# Fitting a nanobody to a patch of oil and charge

How does one binder cover exposed hydrophobic side chains while satisfying acids on one side and bases on the other? That is the problem posed by this mostly helical site on UPF0122 protein DV867_00720, from Fusobacteriia.

Target sequence: MELKEFLEISILLGYYGNLLSDKQRTYMEEHFEDDFSLSEIAKSHGISRQAVYDNIKRGIKILKGYEEKIGFLKREKEIRDSLKELKADYSEAKLDSLIASFDI

Starting nanobody: EVQLVESGGGLVQPGGSLTLSCAASGFTLRKRIVAWYRQAPGKKRELVAGIYRRRQKFYMDSVKGRFTISRDNAKNSVYLQMNSLRAEDTAVYYCATNSRGSLLSYLDEDFDLWGQGTLVTVSS

The predicted pose of the binder on its target:
């Protein structure tokens, strides 16, 4: 797994982790948040490494599915980019446009 | 007062080895992404390797199998072991991180804290 993908999953777990099953969430938090290997998690829970892997793989698919539909990560990146632009070259017009982008 | 300091650069023959160190002061590297970049004369800076926590490591293709990144949280340091060095590895090597430690900042490669660099020269 590439580092960029690992980081993205860690972020998605923060956004959507409460929507996973208890097992999926536990194994994913131990792996992505607490830096345990799949073998360490398997030993700790008395199950096979393959069972841990399968639960994590399903959890990743679910998290990516939520991000595709809801897009919290995508939106936060867009807001960060707009704020960086505003910080680099401030104008009230740019600020007003950014505020207006939150209309409901 | 927060800073990164690289060390371990020098002159080495092709096929030789060097270990670069990146030490942080004024803040902790624990749980942060630390990346090594290099810049050869007349070239753009390029990402060489990165580490997140203990196990999550990245290497550019040309250094895979030759370079190893590691961290020592007790010494607040990250290391780059460079083996089988080649002339094309000649560059100033920089370590970098994000001062806030945000995961989103790392995804954007938005590193705002850099060391001054250490020169590695590979020459016969």
């Amino acid at each position: 797994m590439e580092l960029k993908e690992f980081l993205e999953i860690s972020i998605l777990l923060g956004y959507y982790g409460n929507l996973l099953s208890d097992k999926q969430r536990t194994y994913m938090e131990e792996h992505f948040e607490d830096d345990f290997s799949l073998s360490e998690i398997a030993k700790s829970h008395g199950i096979s490494r393959q069972a841990v892997y399968d639960n994590i793989k399903r959890g990743i698919k679910i998290l990516k599915g939520y991000e595709e539909k809801i897009g919290f990560l995508k939106r936060e990146k867009e807001i960060r980019d707009s704020l960086k632009e505003l910080k680099a070259d401030y104008s009230e017009a740019k600020l007003d446009s950014l505020i207006a982008s939150f209309d409901i | 007062e927060v800073q990164l300091v690289e060390s371990g650069g020098g002159l080495v023959q092709p096929g030789g080895s060097l270990t670069l160190s990146c030490a942080a002061s004024g803040f902790t590297l624990r749980k942060r992404i630390v990346a090594w970049y290099r810049q050869a004369p007349g070239k753009k800076r390029e990402l060489v390797a990165g580490i997140y926590r203990r196990r999550q490591k990245f290497y550019m293709d040309s250094v895979k199998g030759r370079f190893t990144i590691s961290r020592d949280n007790a010494k607040n340091s990250v290391y780059l072991q460079m083996n089988s060095l080649r002339a094309e590895d000649t560059a100033v090597y920089y370590c970098a991180t994000n001062s806030r430690g945000s995961l989103l900042s790392y995804l954007d490669e938005d590193f705002d804290l850099w060391g001054q660099g250490t020169l590695v020269t590979v020459s016969s």

Every structure here is predicted, and every binding outcome is inferred from those structures rather than measured. Numbering runs sequentially along each chain, not by an antibody scheme. Each round mutates the working design, the best nanobody so far.

## Round 1: I33T + Q56Y

With I33T + Q56Y, the complex is predicted to form less readily. Beforehand, binder Ile33 rests on target Leu7, and binder Gln56 on target Phe6. Polar threonine may suit that greasy surface poorly, but the variant has no reliable pose to check. The starting design stays.

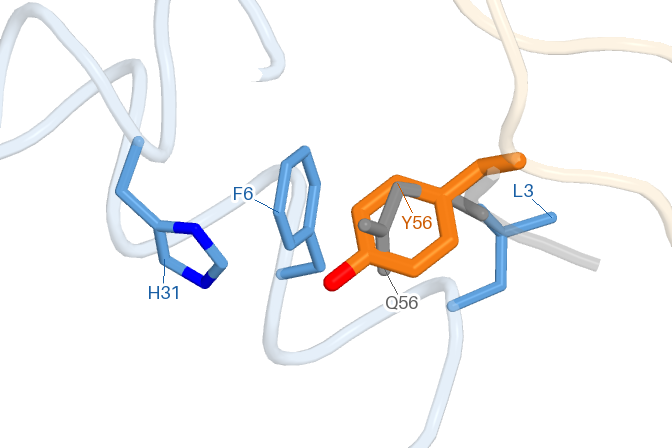
Q56Y near target Leu3, Phe6 and His31, with the old side chain gray, the new one orange and target residues blue. In every panel, a dashed line is a polar contact in that particular model; only those that persist from model to model count as bonds in the text.

## Round 2: R53E + L107M + D108N

Here R53E + L107M + D108N lowers predicted binding and is dropped. Binder Arg53 lies against target Glu33 and Asp35, which might repel a glutamate. The other mutations alter residues that cover the target's first helix and pair with its Arg80 and Lys84. Their new contacts are uncertain.

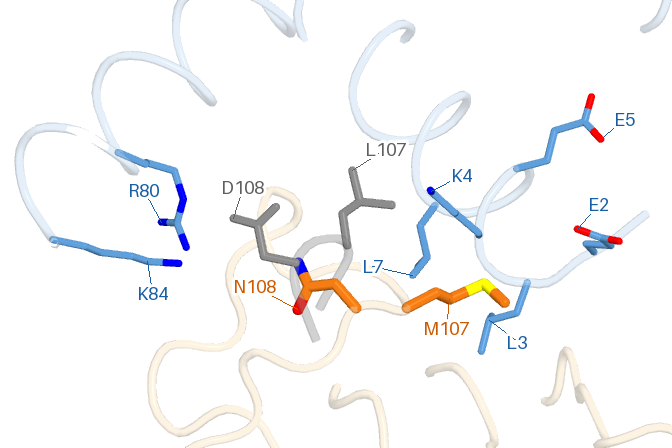
L107M and D108N, overlaid on the earlier pose, near target Lys4, Leu7, Arg80 and Lys84.

## Round 3: R54Y + L104I

In predicted binding, R54Y + L104I is a step backward. Tyrosine cannot keep binder Arg54's salt bridge to target Asp35, and isoleucine reshapes a side chain nestled against target Ile11, Glu76 and Arg80. Without a dependable pose, either could be responsible.

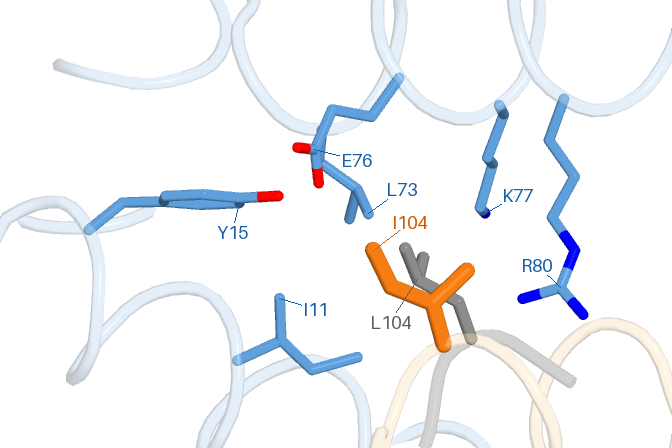
L104I among target Ile11, Glu76 and Arg80.

## Round 4: R53S + D108N

If R53S + D108N is introduced, the target is expected to find about as good a partner. Binder Ser53 hydrogen-bonds to target Asp35 instead of Glu33, while binder Asn108 gives up salt bridges but also an unfriendly neighbor, target Asp81. These trades may cancel; the starting design stays.

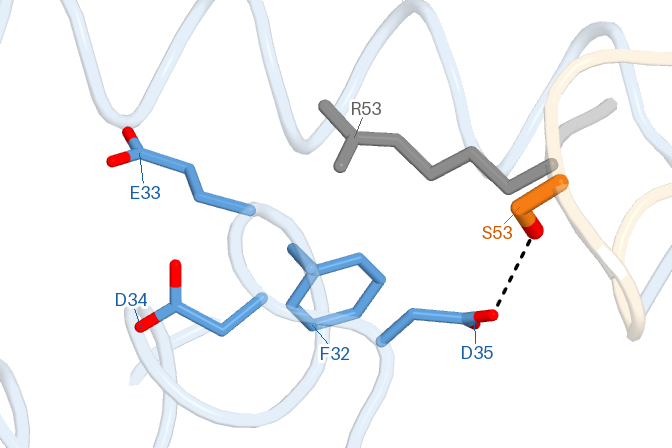
R53S beside target Glu33 and Asp35.

## Round 5: L107V + D108Y

The predicted effect of L107V + D108Y on affinity is strongly beneficial. In CDR3, the smaller Val107 touches only target Lys4. Binder Tyr108 trades salt bridges for packing against target Lys77 and Arg80, plus a hydrogen bond to the Lys77 backbone.

Long basic side chains offer a ring plenty of surface, which may explain the gain, though valine could contribute. Both mutations enter the working design.

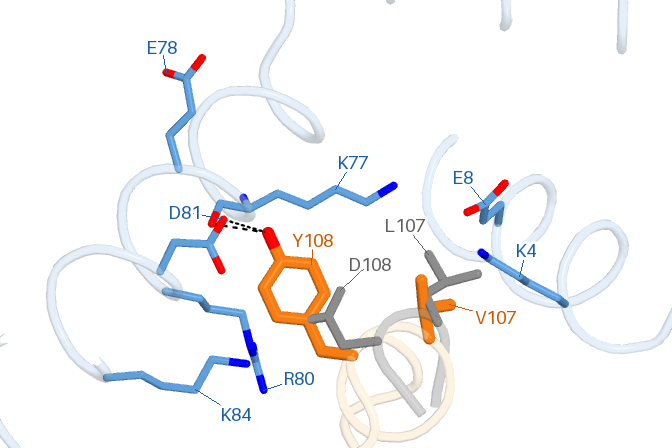
D108Y and L107V with target Lys4, Lys77, Arg80 and Asp81.

## Round 6: I51V + L103V

With I51V + L103V, the modelled complex forms less readily. Binder position 51 only grazes target Leu3 either way, and binder Val103 still meets target Leu7 and Ile11. The contacts do not explain the loss.

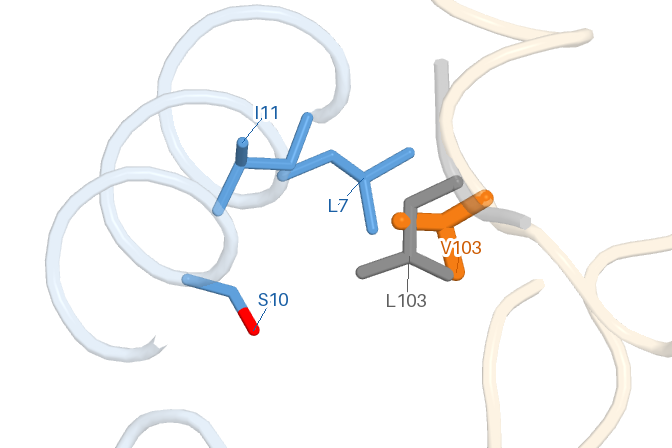
L103V against target Leu7, Ser10 and Ile11.

## Round 7: R53K + S102D + S105I

Here R53K + S102D + S105I sharply lowers predicted binding. Isoleucine lacks the hydroxyl of binder Ser105, which hydrogen-bonds to target Arg80, and lysine may not reproduce binder Arg53's hold on target Glu33. Binder Ser102 had little contact. No trustworthy pose emerges to test these ideas.

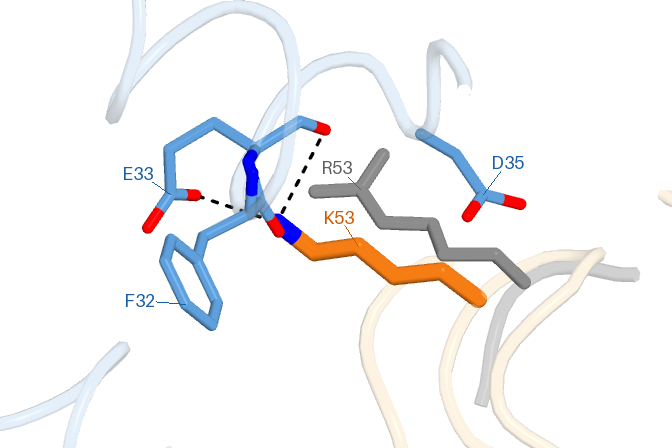
R53K near target Phe32, Glu33 and Asp35.

## Round 8: I33L + R53H + D110E

In computed binding, I33L + R53H + D110E is an improvement and becomes the working design. In CDR1, Leu33 reaches target Leu3 as well as Leu7. Binder His53 leaves target Glu33 to lie against Phe6 and hydrogen-bond to the Phe32 backbone.

The longer binder Glu110 keeps the salt bridges to target Arg80 and Lys84, and binder Lys31 gains one with target Asp34. Fuller hydrophobic coverage may help, but no mutation is tested alone.

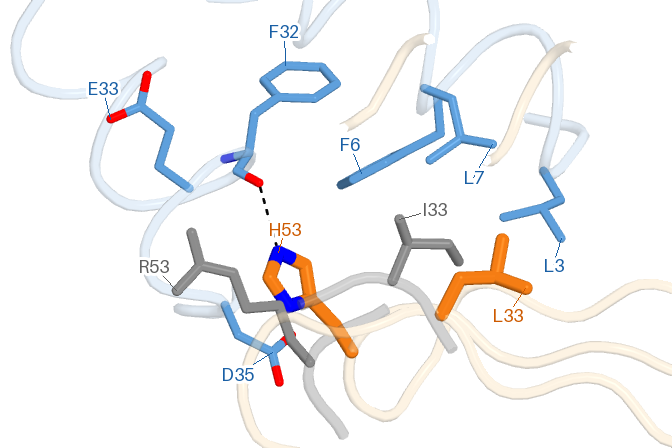
R53H and I33L with target Leu3, Phe6, Leu7 and Phe32.

## Round 9: L33I + Y52P

Introducing L33I + Y52P is predicted to give the target a far looser partner. Binder Ile33 loses target Leu3, and binder Pro52 loses target Leu7. Proline removes an aromatic ring and constrains the backbone, perhaps explaining why neighboring CDR2 contacts rearrange.

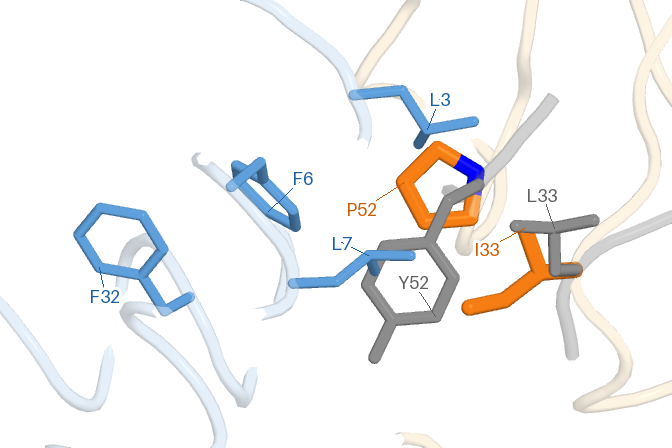
Y52P and L33I facing target Leu3, Phe6 and Leu7.

## Round 10: R55I + Y108K

The expected effect of R55I + Y108K on affinity is strongly detrimental. Binder Ile55 gains contact with target Asp35. Binder Lys108 pairs with target Asp81 but abandons Lys77, hinting that a salt bridge cannot replace tyrosine's packing and backbone hydrogen bond.

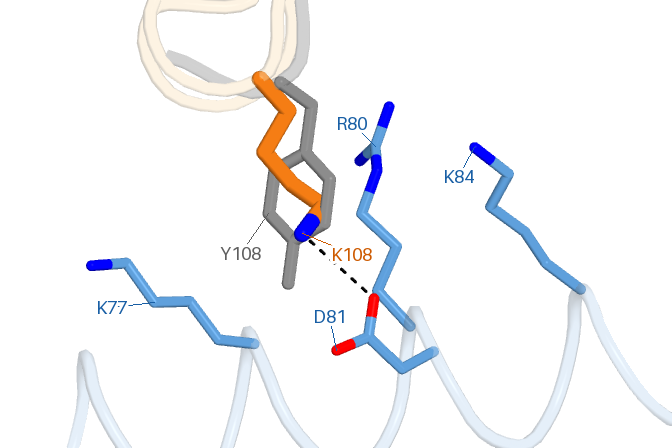
Y108K among target Lys77, Arg80 and Asp81.

## Round 11: H53G + Q56M

With H53G + Q56M, the complex is predicted to form much less readily. Glycine forfeits histidine's contacts with target Phe6 and Phe32 and may loosen CDR2. Binder Met56 adds target Leu3 to its Phe6 contact, apparently without compensating.

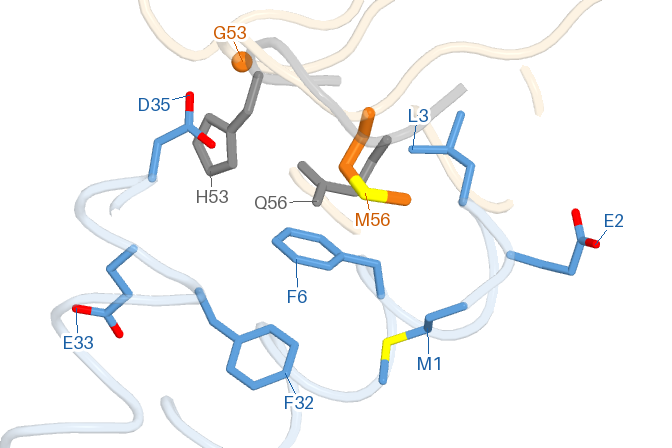
Q56M and H53G near target Leu3, Phe6 and Phe32.

## Round 12: G50F + Q56F + V107K

Here G50F + Q56F + V107K greatly lowers modelled binding. Both new rings reach target Leu3, but the pose shifts, and binder Leu33 and Lys107 come away from target Leu7. Crowding, or charge beside a hydrophobic patch, could be the cause.

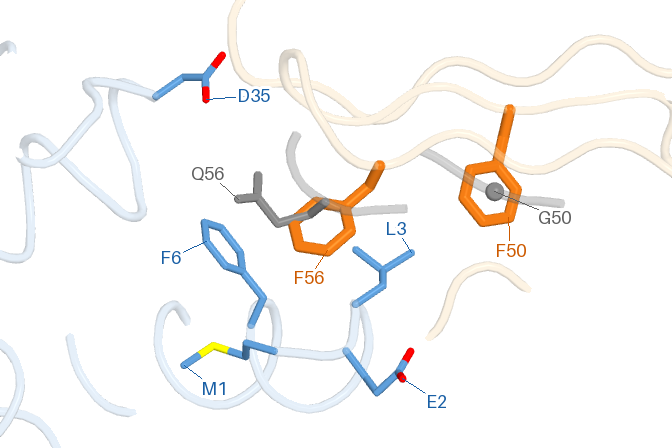
Q56F and G50F around target Glu2, Leu3 and Phe6.

## Round 13: H53R + E110T

In predicted binding, H53R + E110T is a large step backward. Binder Arg53 returns to target Glu33, leaving Phe6 and Phe32. Neutral binder Thr110 loses the salt bridges to target Arg80 and Lys84, and binder Glu109's new pairing with that arginine seems insufficient.

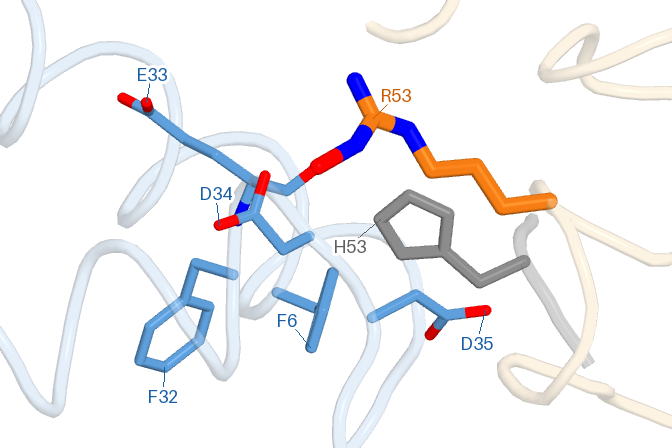
H53R beside target Phe6, Phe32 and Glu33.

## Round 14: K31F + F58L + R100A

With K31F + F58L + R100A built in, the target is expected to find an essentially unchanged partner. Binder Phe31 swaps a salt bridge for packing against target Asp34, binder Leu58 retains target Leu3, and R100A removes a positive charge near target Arg80. Loss and relief may balance, and none is kept.

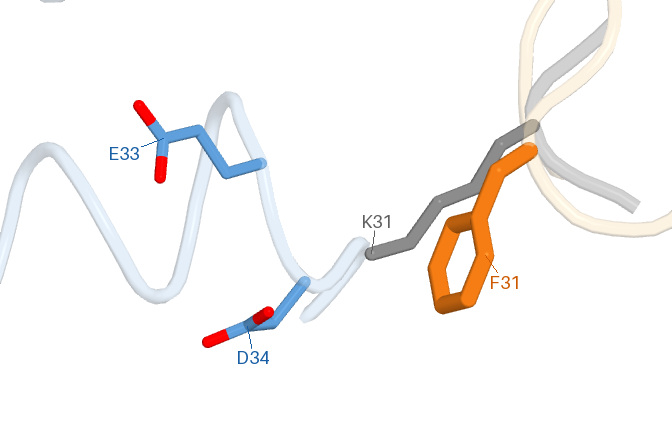
K31F next to target Glu33 and Asp34.

## Round 15: F58K + E109L

The computed effect of F58K + E109L on affinity is beneficial, and both join the working design. Binder Lys58 leans on target Leu3 as phenylalanine did, while binder position 109 has no lasting contact before or after. Elsewhere, binder Val107 gains target Glu8 and binder Leu33 loses target Leu7. These small shifts leave the gain unexplained.

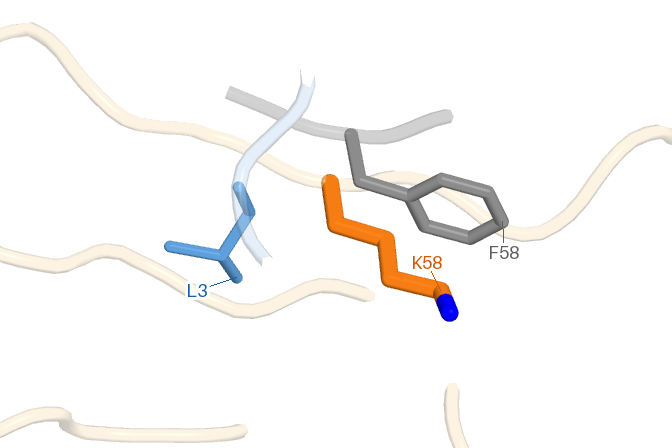
F58K against target Leu3.

## Round 16: Y52R + Y106D

With Y52R + Y106D, the predicted complex forms less readily. Binder Arg52 leaves target Phe6 and Leu7 for polar contacts with Ser10 and Glu33, while binder Asp106 puts a charge against target Leu7. Both changes plausibly cover the hydrophobic surface less well.

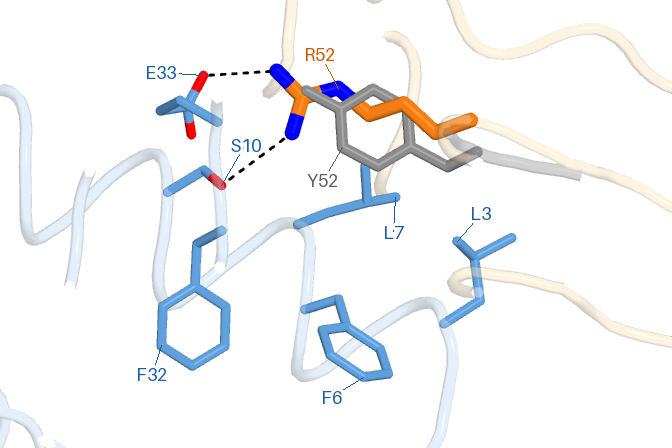
Y52R with target Phe6, Leu7, Ser10 and Glu33.

## Round 17: K31H + Y52W + Y108E

Here K31H + Y52W + Y108E lowers expected binding. Binder His31 loses the salt bridge to target Asp34, and binder Glu108 scarcely reaches target Lys77 and Arg80. Binder Trp52 adds target Leu3, but its bulk may be why binder His53 slips off target Phe6.

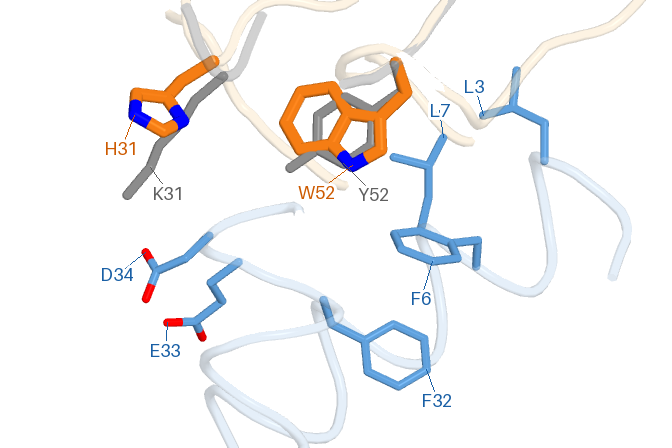
Y52W and K31H near target Leu3, Phe6, Leu7 and Asp34.

## Round 18: R54Y + Y106W

In modelled binding, R54Y + Y106W is a step backward. Binder Tyr54 keeps a backbone hydrogen bond to target Asp35 but loses arginine's salt bridges to Asp35 and Glu40. Binder Trp106 still meets target Leu7, so the missing charge is a plausible, unproven cause.

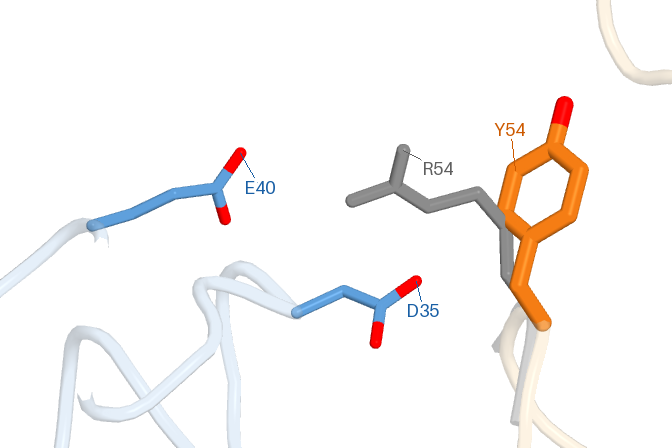
R54Y facing target Asp35 and Glu40.

## The resulting design

The best design is round 15's, carrying I33L + R53H + F58K + L107V + D108Y + E109L + D110E. It is predicted to bind far better than the start, through a confidently modelled interface.

Final sequence: EVQLVESGGGLVQPGGSLTLSCAASGFTLRKRLVAWYRQAPGKKRELVAGIYHRRQKKYMDSVKGRFTISRDNAKNSVYLQMNSLRAEDTAVYYCATNSRGSLLSYVYLEFDLWGQGTLVTVSS

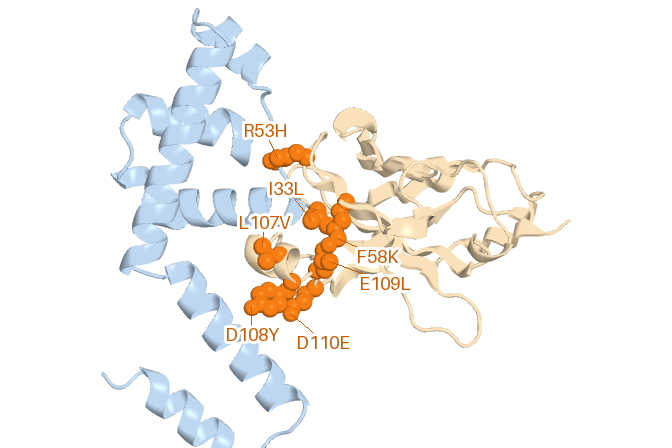
The final complex, with the target pale blue, the binder pale orange and side chains that differ from the start as orange spheres.

## What this target wants

Because mutations came in groups, individual preferences remain inferences. Over target Leu3, Phe6, Leu7 and Ile11, the predictions favor aromatic and aliphatic cover from binder Leu33, Tyr52, Leu103, Leu104, Tyr106 and Val107. Binder His53 spans the edge, combining ring packing with a hydrogen bond to the target backbone.

At target Asp34, Asp35 and Glu40, they favor positive partners such as binder Arg54, supported by Lys31 and Arg55. Around target Lys77, Arg80 and Lys84, they favor a mixture on the binder: a ring at Tyr108, a hydroxyl at Ser105 and an acid at Glu110.

The predictions discourage proline at binder position 52, glycine at 53, extra bulk at 50 and 56, and replacing Tyr52 or Tyr108 with a charged residue, even one that makes a salt bridge.